Scientist: The target is a heavy-metal-associated domain-containing protein from Fodinibius.

Target sequence: MQQSMKEKNIISENLKVLVFSSDINTRIKANRTKKELMALDGVYRADVDLDDPDKVLRIECHPQYEAALIEEKMTKLGFRSDRLI

Starting minibinder: MSFFRRAREAFSGVLSEEYRREAERVIRLIEERVSKRYGLSEEELRELGEFLRREYLERMVEEVGEAENVQEAMYRLFKALRRAAEEFIRRKRQ

Co-folded model of the target and the binder:
């Protein structure tokens, strides 16, 4: 169990990827958003691509994580977001 | 790797109901965002939609083979098709 090898057969069993468009448009906002999202239990990585025309926010999270929780947090931070993937 | 073997394996993945449903969602998303960003006419939007539905299988073949899961594959597809869509519109408006 502690050395369980779940990663060998199905990638999505250990990692879920969520992708959103956003209106995050500065490095300061992106850094704060990353910090706030990474503080959520079950979020492993959060990256904002400021060079992307959709200011894409890419989240790596627990396989059972709900995209709505990300959207709710974005709204509380003052940003628009729409799920793309 | 032979073209025929690689293409056959990719078509199997691309033709799965899950991948086809997700690819259609990606296409609709690109239509909406590119149309709004560039102020497309109804005619331009219709032509873009036809273009994307012709082009997505080739790009999906490329992206499915490299991605580790459906979400990553669709994200890669989104980026590739969005770039192709923007180039398509640029050429039409020349």

All structures and binding outcomes here are computed predictions, not measurements.

Is L29→M/E86→L in the binder neutral for binding?

Colleague: No, it's predicted to be detrimental, so the start remains the reference. There, L29 in helix 1 rests against target L84, and E86 in helix 3 grazes target P53. The new design can't be placed reliably, and neither edit can be singled out.

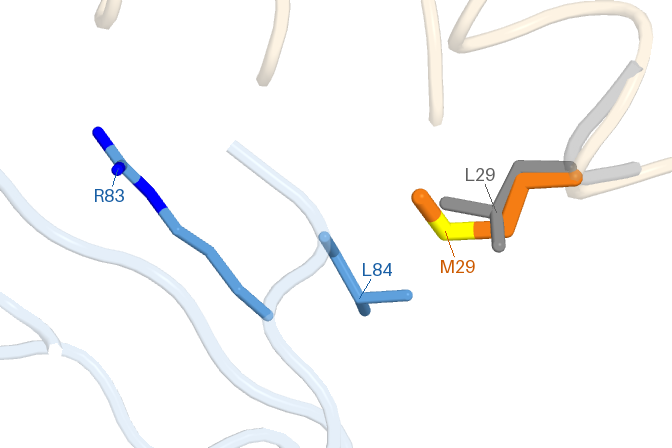
L29→M laid onto the earlier pose, with the old side chain gray, the new one orange, and target R83 and L84 blue. Here and below, any dashes link polar atoms that lie close in one sampled model; the text goes by what most predictions agree on, which may be fewer bonds.

Scientist: Does R82→K help or hurt?

Colleague: It helps greatly in the prediction and gives a new reference. This helix 3 lysine keeps arginine's salt bridges to target D52 and D54, but leans on D54 instead of P53. The binder shifts, and its R37 and K79 gain bridges to target D54 and D52, respectively. The shorter side chain may let more positive charges reach this acidic loop, outweighing binder E86's new proximity to the like-charged D52.

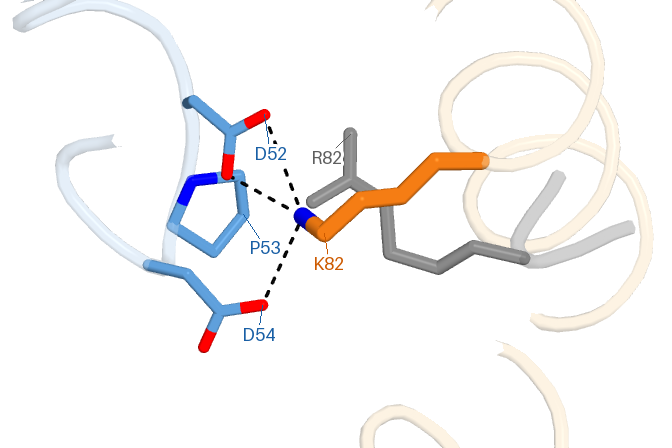
R82→K beside target D52, P53 and D54.

Scientist: What does R37→K/K82→M do to binding?

Colleague: It severely impairs predicted binding, leaving no dependable pose. In the reference, binder R37 hydrogen-bonds to target P53's backbone and pairs with D54. Methionine can't replace K82's salt bridges, a plausible cause, though R37→K may contribute.

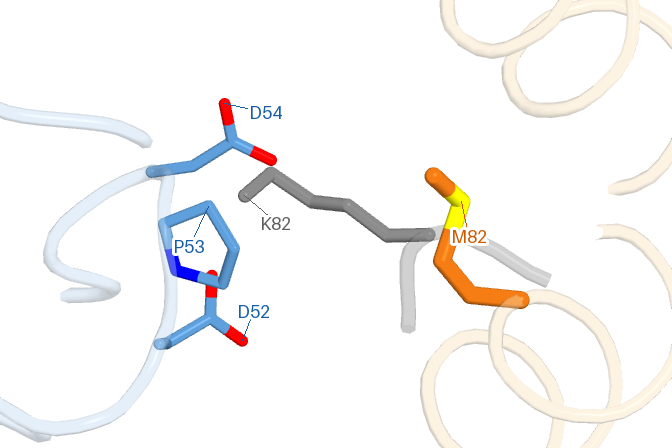
K82→M with target D52, P53 and D54.

Scientist: Would I27→V/E72→L be a step backward?

Colleague: No, a predicted step forward, and both edits enter the reference. Position 27 in helix 1 makes no lasting target contact. Position 72 in helix 3 trades a salt bridge to target R58 for glancing contact with V17 and E60. As the pose adjusts, binder N69 hydrogen-bonds to target L15's backbone and binder F78 meets target V19, which may more than repay the lost bridge.

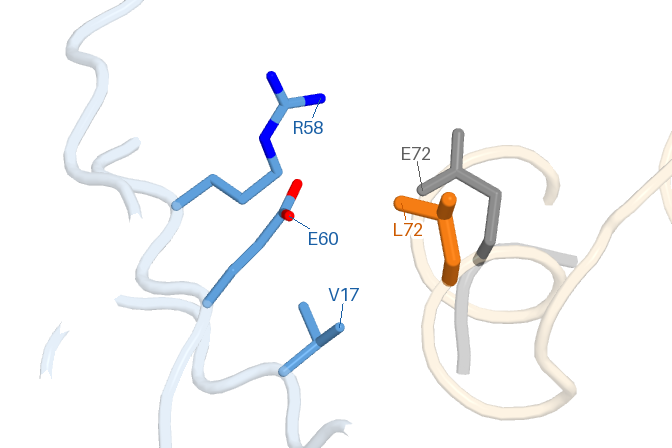
E72→L near target V17, R58 and E60.

Scientist: Is S35→R/K92→R better, worse or the same as the reference?

Colleague: About the same, as computed, so the reference stays. These positions, in helices 1 and 3, don't consistently touch the target before or after.

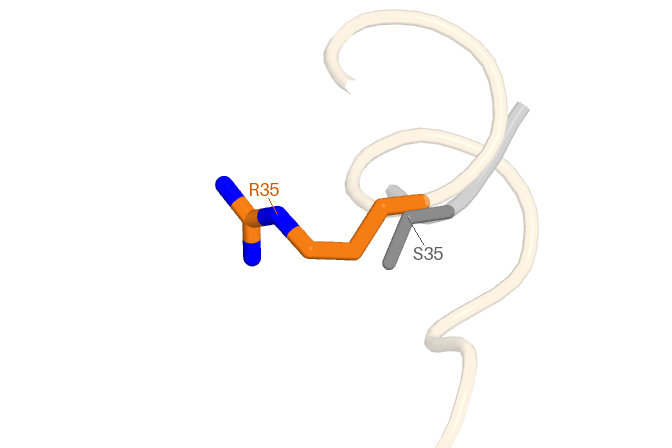
S35→R, with no target residue close enough to draw.

Scientist: How would you rate E9→R/V64→L/Y75→L?

Colleague: Very harmful to predicted binding. Positions 9 and 64 stay off the interface, while L75 in helix 3 lies against target V19 and R58, as tyrosine does. Binder R33 gains contact with target D54, but the binder loses its links from N69 to target L15, F78 to V19 and K79 to D52. Those losses may matter, but I can't assign them to one edit.

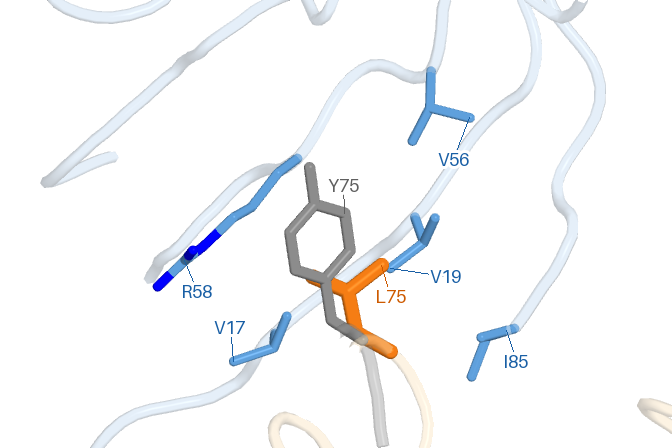
Y75→L among target V17, V19, V56, R58 and I85.

Scientist: Is M1→I/F4→L/E68→K a neutral change?

Colleague: Yes, roughly neutral in the prediction, and it isn't kept. Positions 1 and 4 don't engage the target. Loop position 68 gives up a faint touch on target E13, while binder Y75 picks up target V17.

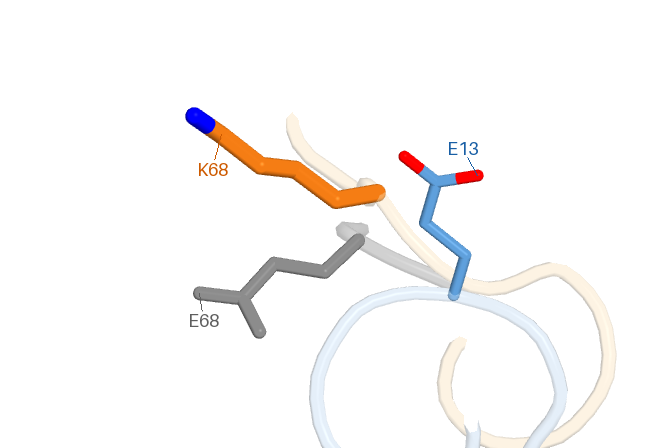
E68→K near target E13.

Scientist: Does Y75→L/F88→Y help or hurt?

Colleague: It hurts modelled binding. Leucine again meets target V19 and R58, and position 88 stays outside the interface. Binder Q71 and M74 gain target I85, and binder R33 gains D54. However, Q71 loses target K16 and its hydrogen bond to V17's backbone, and binder F78 loses V19. The exchange seems unfavorable, whichever edit drives it.

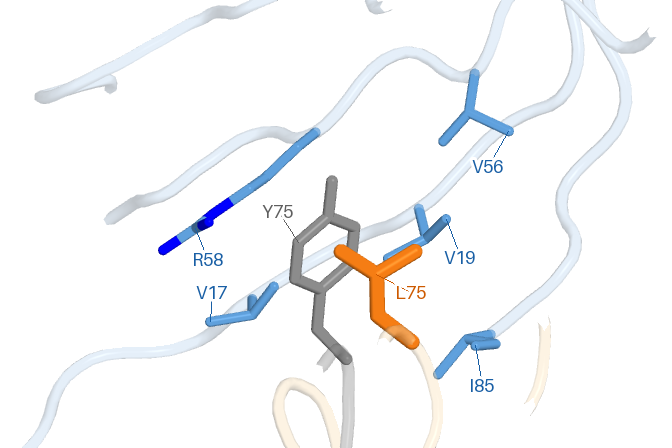
Y75→L with target V17, V19, R58 and I85.

Scientist: Explain what R37→K/Y38→R/Y75→G does.

Colleague: It sharply weakens expected binding, and no trustworthy pose emerges. Reference residues R37 and, marginally, Y38 touch target P53. Glycine removes the side chain covering target V19 and R58 and can loosen a helix, so both parts of the interface may suffer.

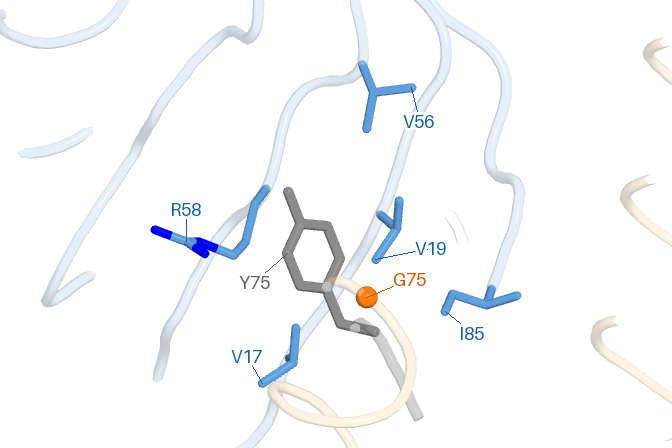
Y75→G laid onto the earlier pose, near target V19, V56 and R58.

Scientist: Would Y75→L/L81→G/K92→R set the binder back?

Colleague: No, it's predicted to bind better and becomes the reference. L75 retains target V19 and R58, while positions 81 and 92, also in helix 3, have no stable target contact. Binder R33, Q71 and L72 gain packing against target D54, I85 and R58, respectively. R33 lets go of target L84, and Q71 of K16 and V17's backbone. Since Y75→L also appears in two poorer designs, its companion edits seem to matter, though the contacts don't show how.

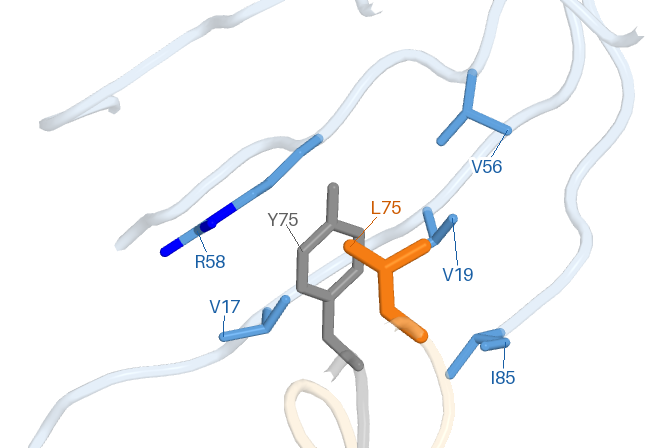
Y75→L facing target V19, R58 and I85.

Scientist: Is R25→V/L75→M better, worse or the same?

Colleague: Far worse in the prediction, with no reliable placement. Valine's side chain can't supply the hydrogen bond from R25, in helix 1, to target L84's backbone. Methionine might also fit less well against target V19 and R58.

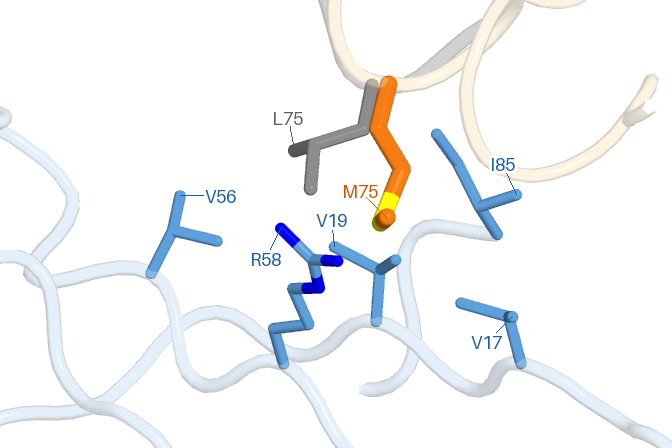
L75→M laid onto the earlier pose, beside target V19 and R58.

Scientist: Rate R28→E/M74→F/L75→R for binding.

Colleague: Very harmful, the prediction says, and the pose is uncertain. Reference R28 has no regular target partner, but M74 contacts target I85, where a rigid ring might crowd. Arginine at 75 would bring positive charge beside target R58 and hydrophobic V19. Either could contribute.

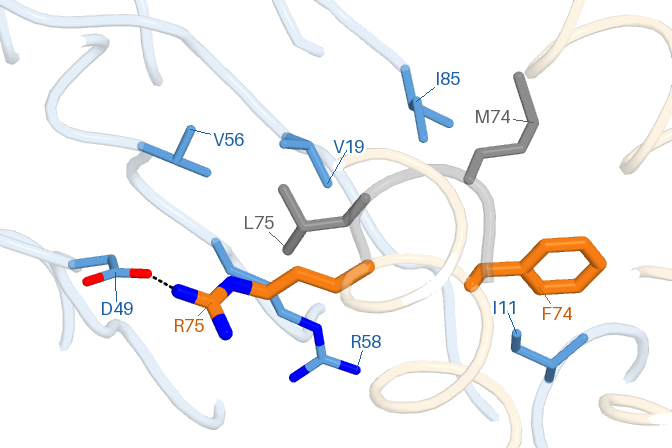
L75→R and M74→F with target V19, R58 and I85.

Scientist: Is R33→Q/R37→V/E86→R neutral?

Colleague: No, it's computed to be strongly detrimental. Q33 still touches target D54 but can't form arginine's salt bridge, and positions 37 and 86 no longer reach target P53. The binder moves, separating its L72 from target R58 and its K79 from V56. Stripping positive charge from helix 1 near the acidic loop is a reasonable suspect.

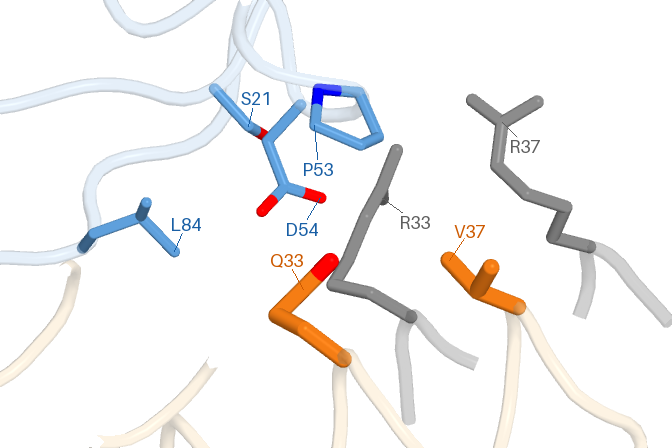
R33→Q and R37→V near target S21, P53, D54 and L84.

Scientist: Does K79→R help or hurt?

Colleague: It hurts predicted binding. In this reference, K79 in helix 3 forms a salt bridge with target D49 and lies against V56. Arginine keeps the bridge, loses V56 and comes close to target R58, suggesting poorer packing and some charge repulsion.

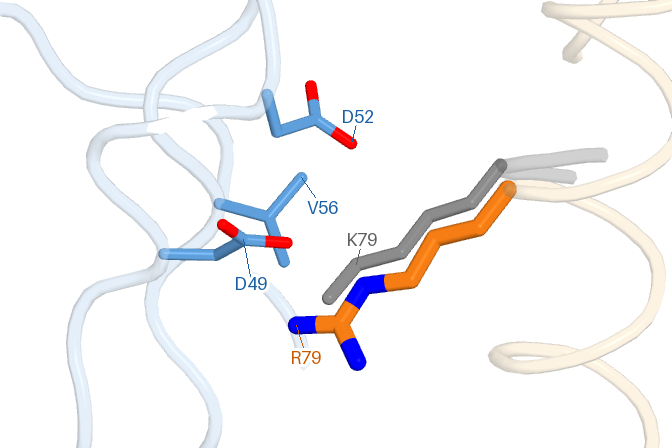
K79→R beside target D49, D52 and V56.

Scientist: What does K82→A do to binding?

Colleague: It greatly impairs modelled binding. Alanine forfeits the bridges to target D52 and D54, the pose changes, and binder R33 stops packing against D54. As a lone edit, it supports the idea that K82 anchors the binder to this loop.

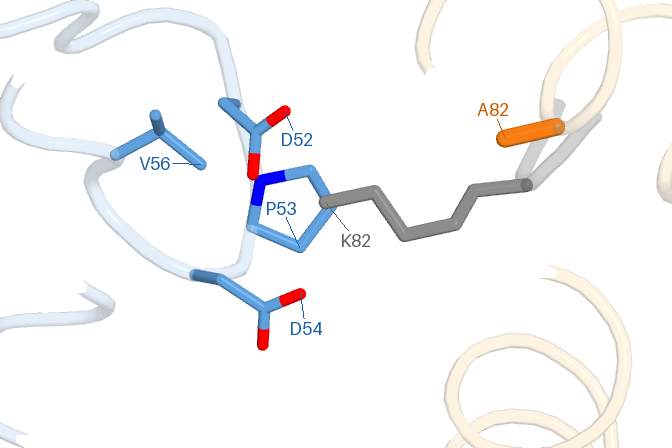
K82→A with target D52, P53, D54 and V56.

Scientist: Would M74→H be a step backward?

Colleague: Yes, a large one for predicted binding. Both side chains reach target I85 from helix 3, so the contacts alone don't explain it. Flexible, nonpolar methionine may suit isoleucine better than a polar ring does.

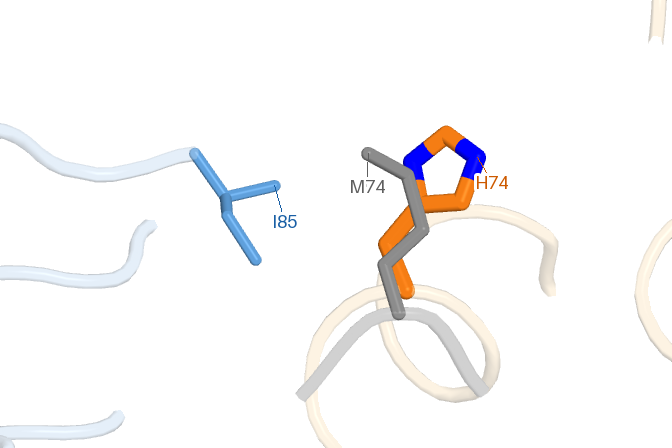
M74→H against target I85.

Scientist: How does F78→I/K79→F compare with the reference?

Colleague: It's predicted to be far worse, without a credible pose. Isoleucine replaces the ring resting on target L84, and phenylalanine removes the charge paired with target D49. Their effects can't be separated.

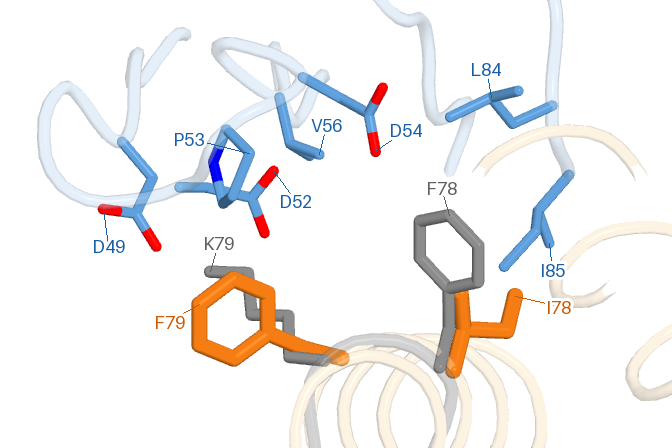
F78→I and K79→F laid onto the earlier pose, near target D49, V56 and L84.

Scientist: How do you rate Q71→F?

Colleague: Harmful, going by the prediction. Q71 in helix 3 spans target V17 and I85, whereas phenylalanine keeps only V17 and the binder repositions. The ring may be too bulky, even beside hydrophobic neighbors.

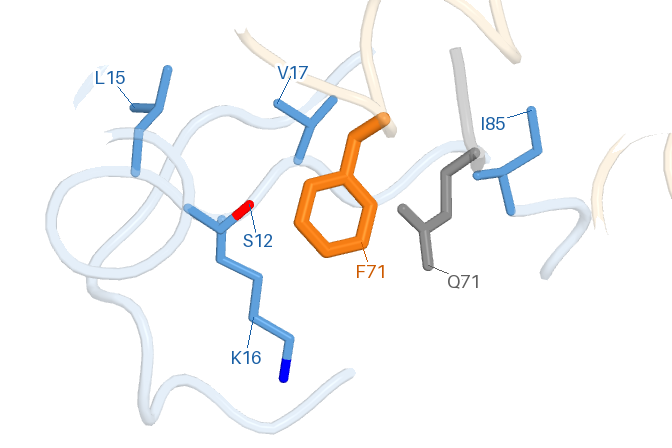
Q71→F among target L15, K16, V17 and I85.

Scientist: Is R37→S/K79→Y neutral for binding?

Colleague: No, expected binding falls steeply, and the pose is unresolved. Serine is probably too short to replace R37 against target P53, and tyrosine can't reproduce K79's salt bridge to target D49. Both losses could matter.

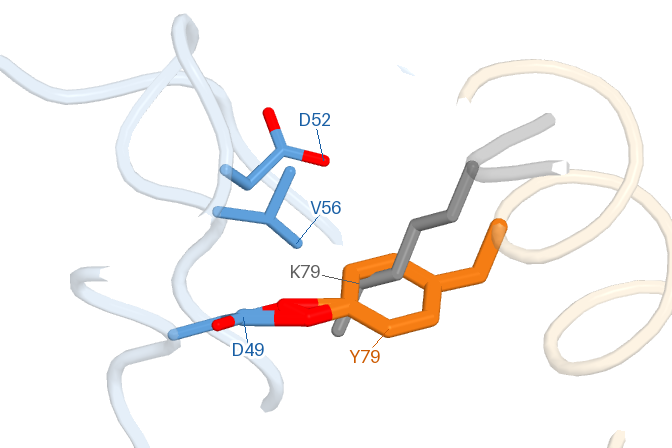
K79→Y near target D49, D52 and V56.

Scientist: Which design is best overall?

Colleague: The one carrying I27→V/E72→L/Y75→L/L81→G/R82→K/K92→R. It's predicted to bind far better than the start, with a confidently modelled interface.

Its sequence: MSFFRRAREAFSGVLSEEYRREAERVVRLIEERVSKRYGLSEEELRELGEFLRREYLERMVEEVGEAENVQLAMLRLFKAGKRAAEEFIRRRRQ

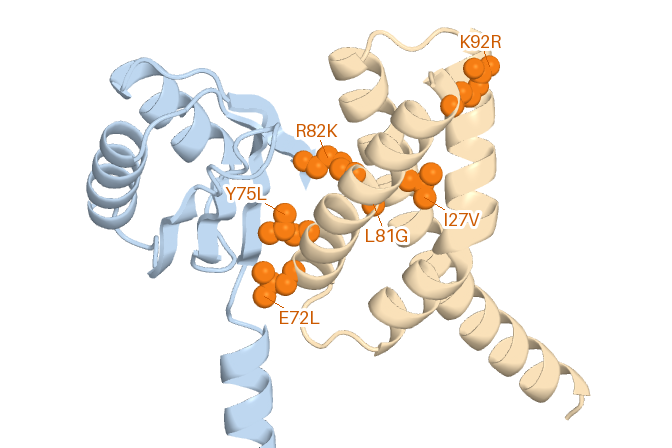
The whole final complex, with the target pale blue, the binder pale orange, and side chains that differ from the start as orange spheres.

Scientist: What does this target want from a binder?

Colleague: The predictions favor positive side chains facing its acidic loop: binder K82 at target D52 and D54, K79 at D49, and R33 at D54, with binder R37 resting on target P53. Shape matters as well as charge, since single edits favor lysine over arginine at both 79 and 82.

Across the target's strands, they favor mostly nonpolar packing: binder L72 against target V17 and R58, L75 against V19 and R58, M74 against I85, and L29 and F78 against L84. Binder Q71 spans target V17 and I85, and binder R25 hydrogen-bonds to target L84's backbone. Of these, only M74 and Q71 are tested by single edits, so the other preferences are less certain.

The predictions argue against removing the binder's charge at 82, or placing histidine at 74 or phenylalanine at 71. More tentatively, combined edits warn against aromatic rings at 79, short side chains at 37, and glycine or arginine at 75.